# Mutating a minibinder against a Hyphomicrobium protein

The target is the transcription activator effector binding protein from Hyphomicrobium.

Target sequence: MDNPHSILLYLRPTRLIYVRARGCYVDMIPKAWNRLFQLLDANGLYASLGRGYGLAHDNPLVVGPQNCRYDACVEIRSGLEERSLRAFGITTLQGGAYARRRLSGSYDHMRSAVQDVYSEFTPLPGLCFDENRPVVSIYVDNPNCFAERDLRSDICVPVIADDESIHPRLAVSA

Starting minibinder: MSYRVAVELNGQIVYIEIDDDDPANAVVALAFSLDPDLLTPEEREIIAEFLRKFLSGEDLTDEDLEAVRRIGRAARRRQ

The predicted pose of the binder on its target:
């Protein structure tokens, strides 16, 4: 009965560097992250970065599984030089409202969770999936600081008011 | 850490999580919880536009957030 995406979360726009993979999310997510880590190591960037994010741009039920785009991303902290970032894509996490599901345990579950969200997500009443923004994975905890079973990750589905059916209370004419 | 605030959205109770790392979520929860009877017409327009931006996928600026905080303080004084 409970909706696992019953929590609304505001995500602030965040500058990210990324590596893109194309294909089935289950297969491509680990490959994208391995490539990102290789590039980060090759460019000496590990100490200067913030939180990890995953951006799933395509619904596999719409475009076909092999046509999906996924970005493995890390947050850029201020002060990094543009030259050190040339090996990466650069983007900004789109801000706004998201419906969040928190998961605990190994981050390996994220690849299935990302693929499955497109068939399992049920919007909160009055909200719908915003097709103009990607589904966002947040890797909340540093795996070096927590036991694997205690790692937190979020799947955040972008949401928008459907048909303007959700309103703040508005001033009524006198 | 974080906690959840229950707010009403289109007749349904939803939760907004307030995270220590991003106080913007507390401002969003405040905007949903304000009693319009404690607001001036101008303040209602500001809150309505803020919530429209949030639910339309638009970014919330620091100016947007501060305006809601000021309105919240004014409303509390009117109680």
């Amino acid at each position: 009965m409970d909706n696992p995406h019953s929590i609304l979360l505001y995500l602030r726009p965040t500058r990210l560097i990324y590596v893109r993979a194309r294909g089935c999310y289950v297969d491509m997510i680990p490959k994208a992250w391995n490539r990102l880590f290789q590039l980060l190591d090759a460019n000496g960037l590990y100490a200067s970065l913030g939180r990890g994010y995953g951006l799933a741009h395509d619904n596999p039920l719409v475009v076909g599984p092999q046509n999906c785009r996924y970005d493995a991303c890390v947050e850029i902290r201020s002060g990094l030089e543009e030259r050190s970032l040339r090996a990466f894509g650069i983007t900004t996490l789109q801000g706004g409202a998201y419906a969040r599901r928190r998961l605990s345990g190994s981050y390996d579950h994220m690849r299935s969770a990302v693929q499955d969200v497109y068939s399992e997500f049920t919007p909160l009443p009055g909200l719908c999936f915003d097709e103009n923004r990607p589904v966002v994975s947040i890797y909340v905890d540093n795996p070096n600081c927590f036991a694997e079973r205690d790692l937190r990750s979020d799947i955040c589905v972008p949401v928008i008011a459907d048909d303007e059916s959700i309103h703040p209370r508005l001033a009524v004419s006198a | 850490m974080s906690y959840r605030v229950a707010v009403e959205l289109n007749g349904q109770i939803v939760y907004i999580e307030i995270d220590d790392d991003d106080p913007a979520n507390a401002v969003v929860a405040l905007a949903f919880s304000l009693d319009p009877d404690l607001l001036t017409p101008e303040e209602r327009e500001i809150i309505a536009e803020f919530l429209r931006k949030f639910l339309s996928g638009e970014d919330l600026t620091d100016e947007d957030l501060e305006a809601v905080r000021r309105i919240g303080r004014a409303a509390r004084r009117r109680q």

Every structure and binding outcome described here is a computational prediction, not a measurement.

## Candidate 1: E8R/P23N

Binder E8, in strand 1, and P23, in a loop, make no lasting contact with the target. Taken as a pair, the mutations appear to favor predicted binding, and the candidate becomes the baseline.

Neither new residue engages the target, but the binder shifts and its E17 loses a backbone hydrogen bond to target L8. The contacts do not explain the gain, and neither mutation can be credited alone.

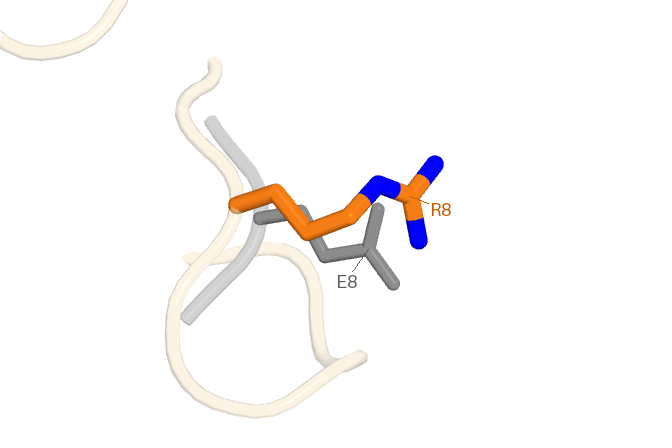
The E8R site, with no target residue near enough to draw; close-ups show old side chains in gray, new ones in orange and target residues in blue. Here and below, any dashes link polar atoms that lie close in one sampled model; the text goes by what most predictions agree on, which may be fewer bonds.

## Candidate 2: I47M

Binder I47, in helix 2, grazes target A171. The prediction classes I47M as affinity-neutral, so the baseline stands.

Methionine rests against target R169, apparently trading one peripheral contact for another of similar worth.

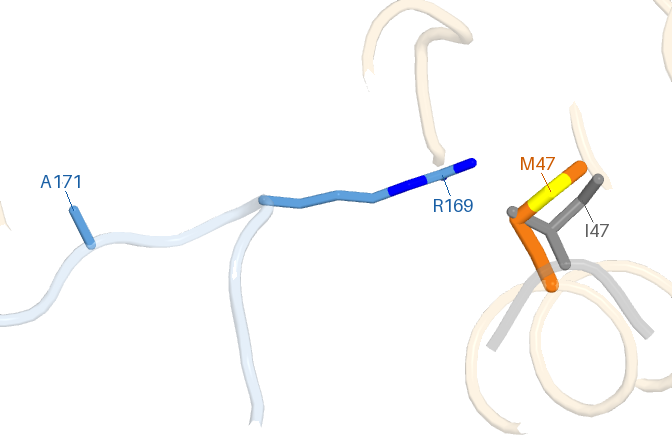
I47M with target R169 and A171.

## Candidate 3: V14L/I47V

Binder V14, in strand 2, lightly touches target L8 and L124, while I47 just reaches target A171. The variant is predicted to bind worse and is dropped.

Leucine settles against target L124, and the shorter valine at 47 has no stable contact. Crowding at 14 or lost packing at 47 could be responsible, but the pair does not separate them.

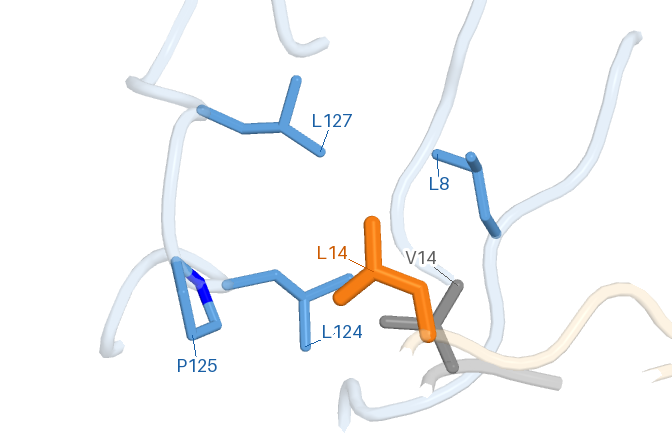
V14L with target L8, L124, P125 and L127.

## Candidate 4: E17D

Binder E17, in strand 2, forms salt bridges with target R100 and R102. With E17D, predicted affinity falls, and glutamate stays.

Aspartate lies against target I7 and R100 but forms a salt bridge only with R100. The binder shifts, bringing its N10 against target I166. The charge is unchanged, so length probably matters: with one methylene fewer, the acid no longer serves both arginines.

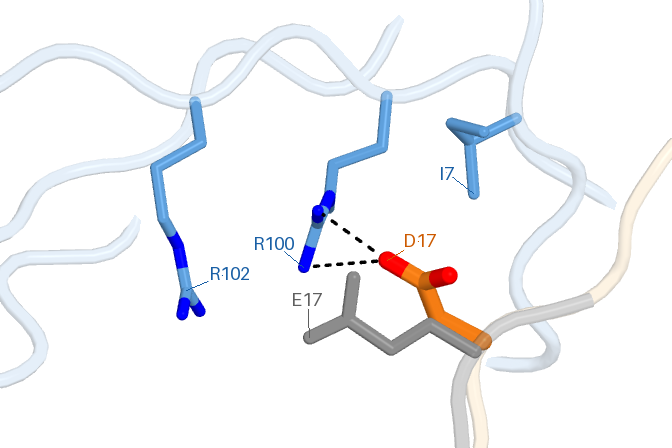
E17D with target I7, R100 and R102.

## Candidate 5: L65D

Binder L65, in helix 3, brushes target R12. L65D is computed to be unfavorable for binding and is set aside.

Aspartate makes a salt bridge with R12, while binder D59 loses its hydrogen bond to the backbone of target G95. Binder D22 and D62 already pair with R12 in the starting design, so another acid may add too little to repay the loss of a hydrophobic side chain.

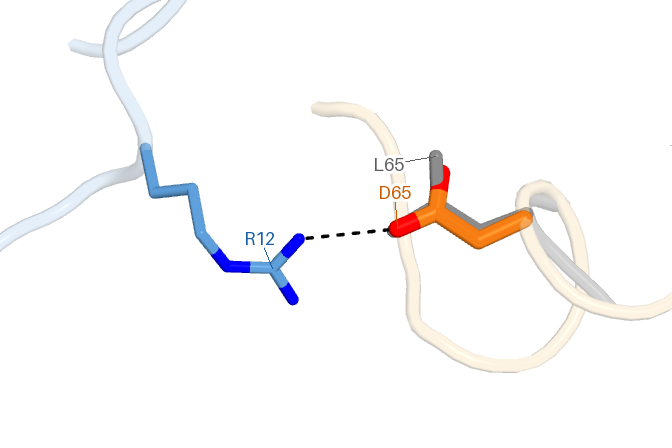
L65D with target R12.

## Candidate 6: L9N

Binder L9, in strand 1, sits against target L127. Taken on its own, L9N appears to disfavor binding strongly in the prediction, and leucine is retained.

The binder can no longer be placed reliably on the target. Asparagine is near leucine in size but polar, which suggests that this spot needs a hydrophobic contact.

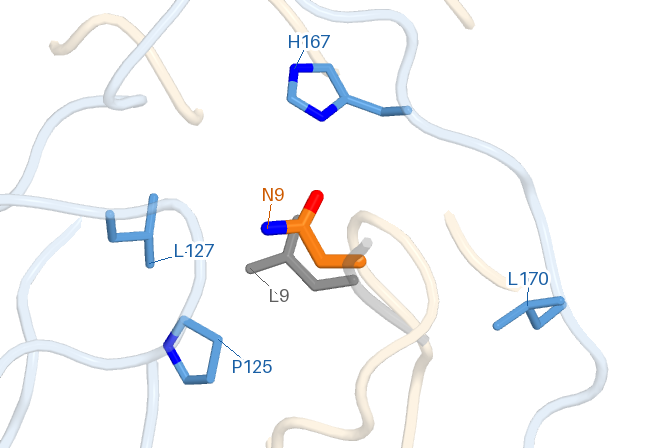
L9N with target P125, L127, H167 and L170.

## Candidate 7: N23G

Binder N23, the loop residue introduced earlier, has no persistent target contact. N23G is classed as affinity-enhancing in the prediction and joins the baseline.

Glycine makes no such contact either, so the effect is presumably indirect. It allows backbone angles that other residues resist, which may help seat binder D22, A24 and N25 against target R12 and Y10.

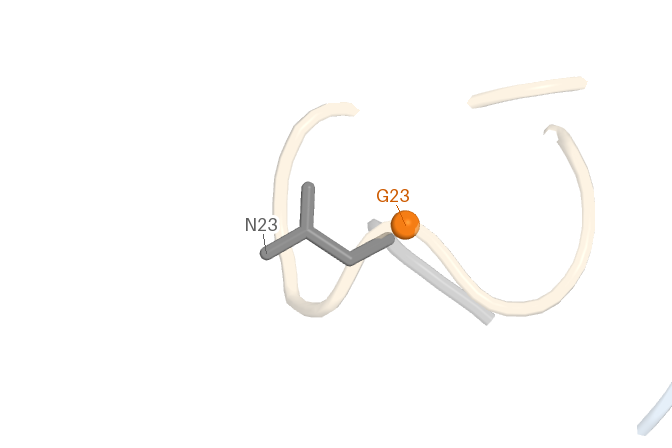
The N23G site, with no target residue close enough to show.

## Candidate 8: Y15M

Binder Y15, in strand 2, shares a backbone hydrogen bond with target L8. The Y15M variant is expected to bind less well and is not kept.

Methionine preserves that bond, so the contacts leave the loss unexplained. The aromatic ring may support the strand in a way that a flexible side chain does not.

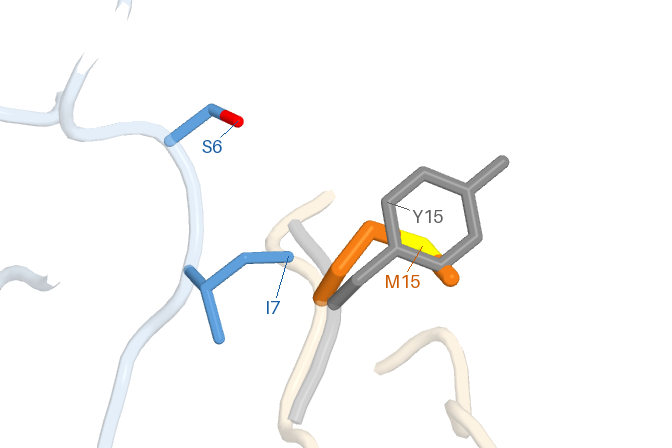
Y15M with target S6 and I7.

## Candidate 9: S56Y/G57L

Binder S56, at the end of helix 2, skims target I160 and H167, and G57, in the following loop, skims target G95, G96 and R133. When both are mutated, modelled affinity falls sharply, and the baseline is unchanged.

No dependable bound arrangement emerges. The larger side chains may not fit so near the target, or the turn may need glycine. Either mutation could be the cause.

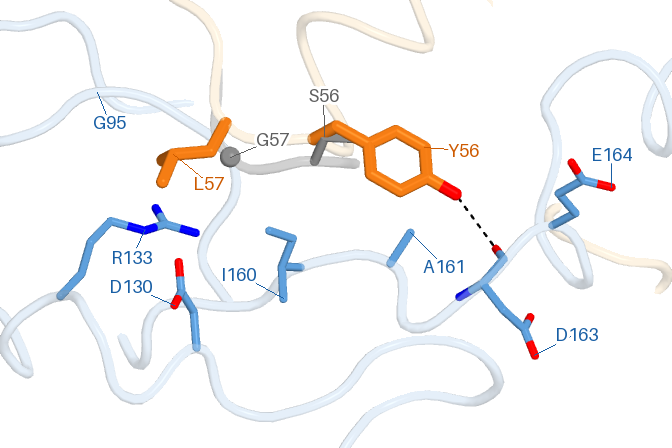
S56Y/G57L with target G95, D130, R133, I160, A161, D163 and E164.

## Candidate 10: L65F

Binder L65 still makes only glancing contact with target R12. L65F is predicted to be favorable for binding and is carried forward.

Phenylalanine packs against target Y10. Meanwhile, binder D59 loses its contacts with target P13 and G95, and binder L60 loses its backbone hydrogen bond to Y10. Packing between the aromatic side chains seems to outweigh these losses. Together with L65D, this suggests that nonpolar bulk suits position 65 better than a negative charge.

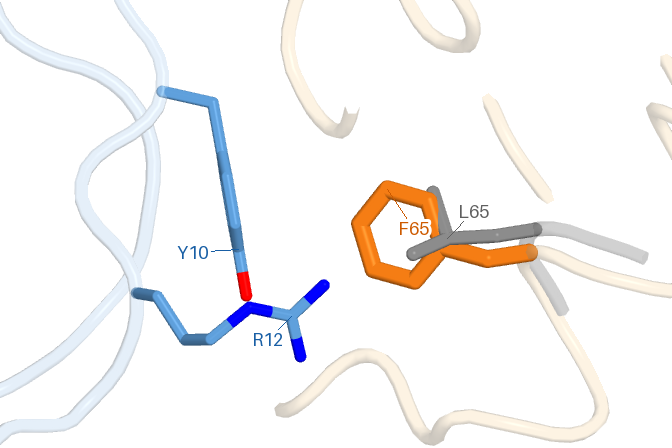
L65F with target Y10 and R12.

## Candidate 11: L51Q

Binder L51, in helix 2, leans on target P168. By itself, L51Q appears to weaken predicted binding, so it is discarded.

Glutamine holds no steady contact, and the binder moves. The nonpolar proline ring probably pairs better with leucine than with an amide that favors water.

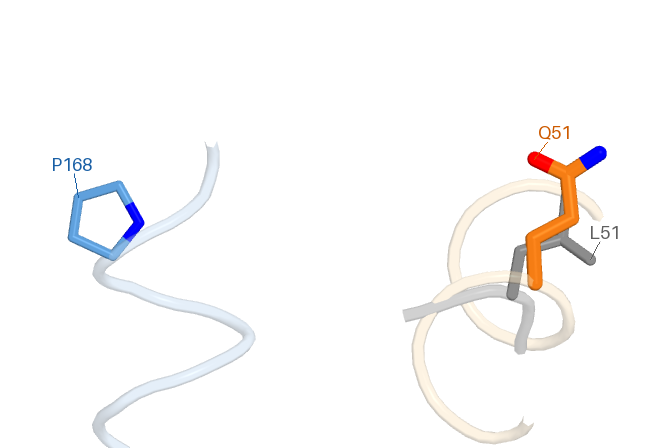
L51Q with target P168.

## Candidate 12: D35A

Binder D35 lies in a loop, without a consistent target contact. The prediction classes D35A as strongly affinity-reducing, and aspartate remains.

Alanine does not engage the target either. Backbone hydrogen bonds appear between binder R8 and target R169 and between binder E17 and target L8, but these do not explain the loss. One possibility is that aspartate stabilizes the binder's own loop, as it often does just before a proline.

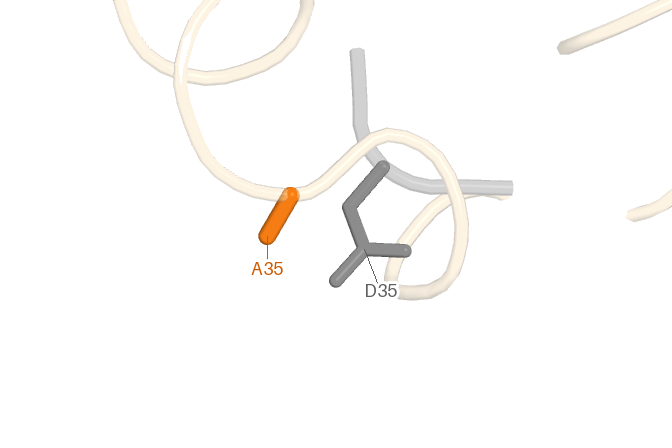
D35A, with the old binder overlaid on the new pose and no target residue near enough to draw.

## Candidate 13: Y15F/F65V

Binder Y15 pairs its backbone with target L8, and binder F65 rests on target Y10. The variant is predicted to bind far worse and is rejected.

Neither new residue keeps a stable contact. The binder shifts, and its V28 also leaves Y10, although its E17, D59 and L60 regain contacts with target L8, P13 and Y10, respectively. Valine is probably too short to reach Y10, but the missing hydroxyl at 15 may also contribute.

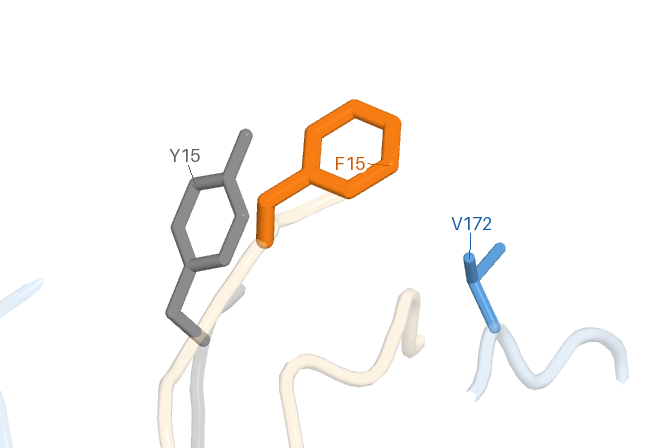
Y15F with target V172, the old binder overlaid on the new pose.

## Candidate 14: A6P/E45A

Binder A6, in strand 1, and E45, in helix 2, have no sustained target contact. With A6P/E45A, computed affinity holds steady, and the baseline stays as it is.

Both new residues also stay off the interface. Proline often disrupts strands, yet this pair seems tolerated, though opposing effects cannot be excluded.

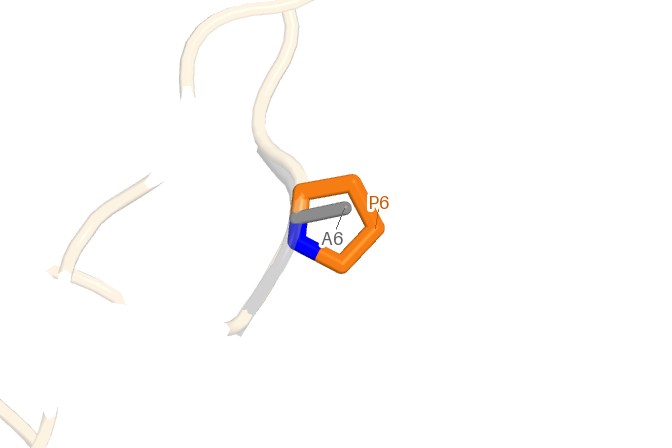
The A6P site, with no target residue within drawing distance.

## Candidate 15: N25Y

Binder N25, in helix 1, lies against target Y10 and hydrogen-bonds to its backbone. N25Y is predicted to be highly unfavorable for binding and is not adopted.

The prediction yields no trustworthy placement of the binder. Tyrosine is probably too large for the site and unable to reproduce the short amide's hydrogen bond.

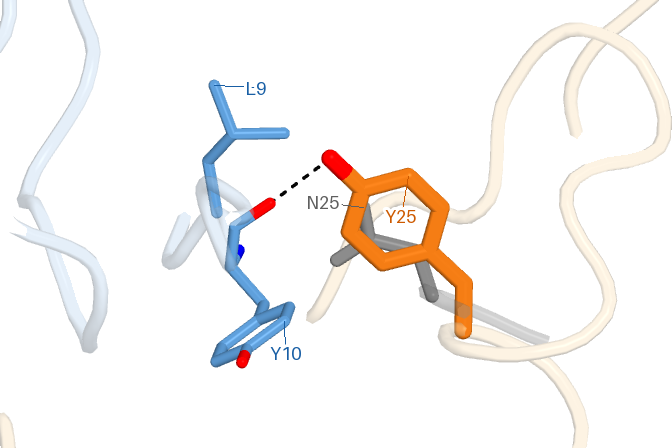
N25Y with target L9 and Y10.

## The final design

The best design is candidate 10, which carries E8R/P23G/L65F relative to the start, with glycine reached by way of asparagine. Its interface is modelled with confidence, and it is predicted to bind far better than the starting design.

Final sequence: MSYRVAVRLNGQIVYIEIDDDDGANAVVALAFSLDPDLLTPEEREIIAEFLRKFLSGEDLTDEDFEAVRRIGRAARRRQ

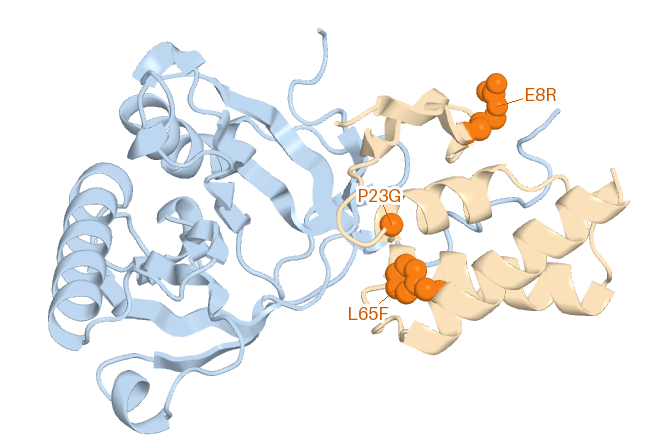
The whole final complex, with the target pale blue, the binder pale orange and side chains that differ from the start as orange spheres.

## What this target wants from a binder

The predictions favor close packing around target Y10, supplied by binder A24, N25, V28, F54, L60 and F65. Among the residues tried, a small hydrogen-bonding amide does best at 25 and an aromatic ring at 65. Binder I16, F32 and F54 cover target L8, while binder Y15 and L55 form backbone hydrogen bonds with target L8 and A161, respectively.

They also favor hydrophobic side chains at binder 9, against target L127 and I166, and at binder 51, against target P168. Binder 17 does better with an acid long enough to reach target R100 and R102, and binder D22 and D62 provide the partners for target R12. Away from direct contact, the binder's loops fare best with glycine at 23 and aspartate at 35.

The predictions argue against polar replacements at binder 9 and 51, an acid at 65, a shorter acid at 17, methionine for tyrosine at 15, and bulk at 25 or at 56 and 57 together.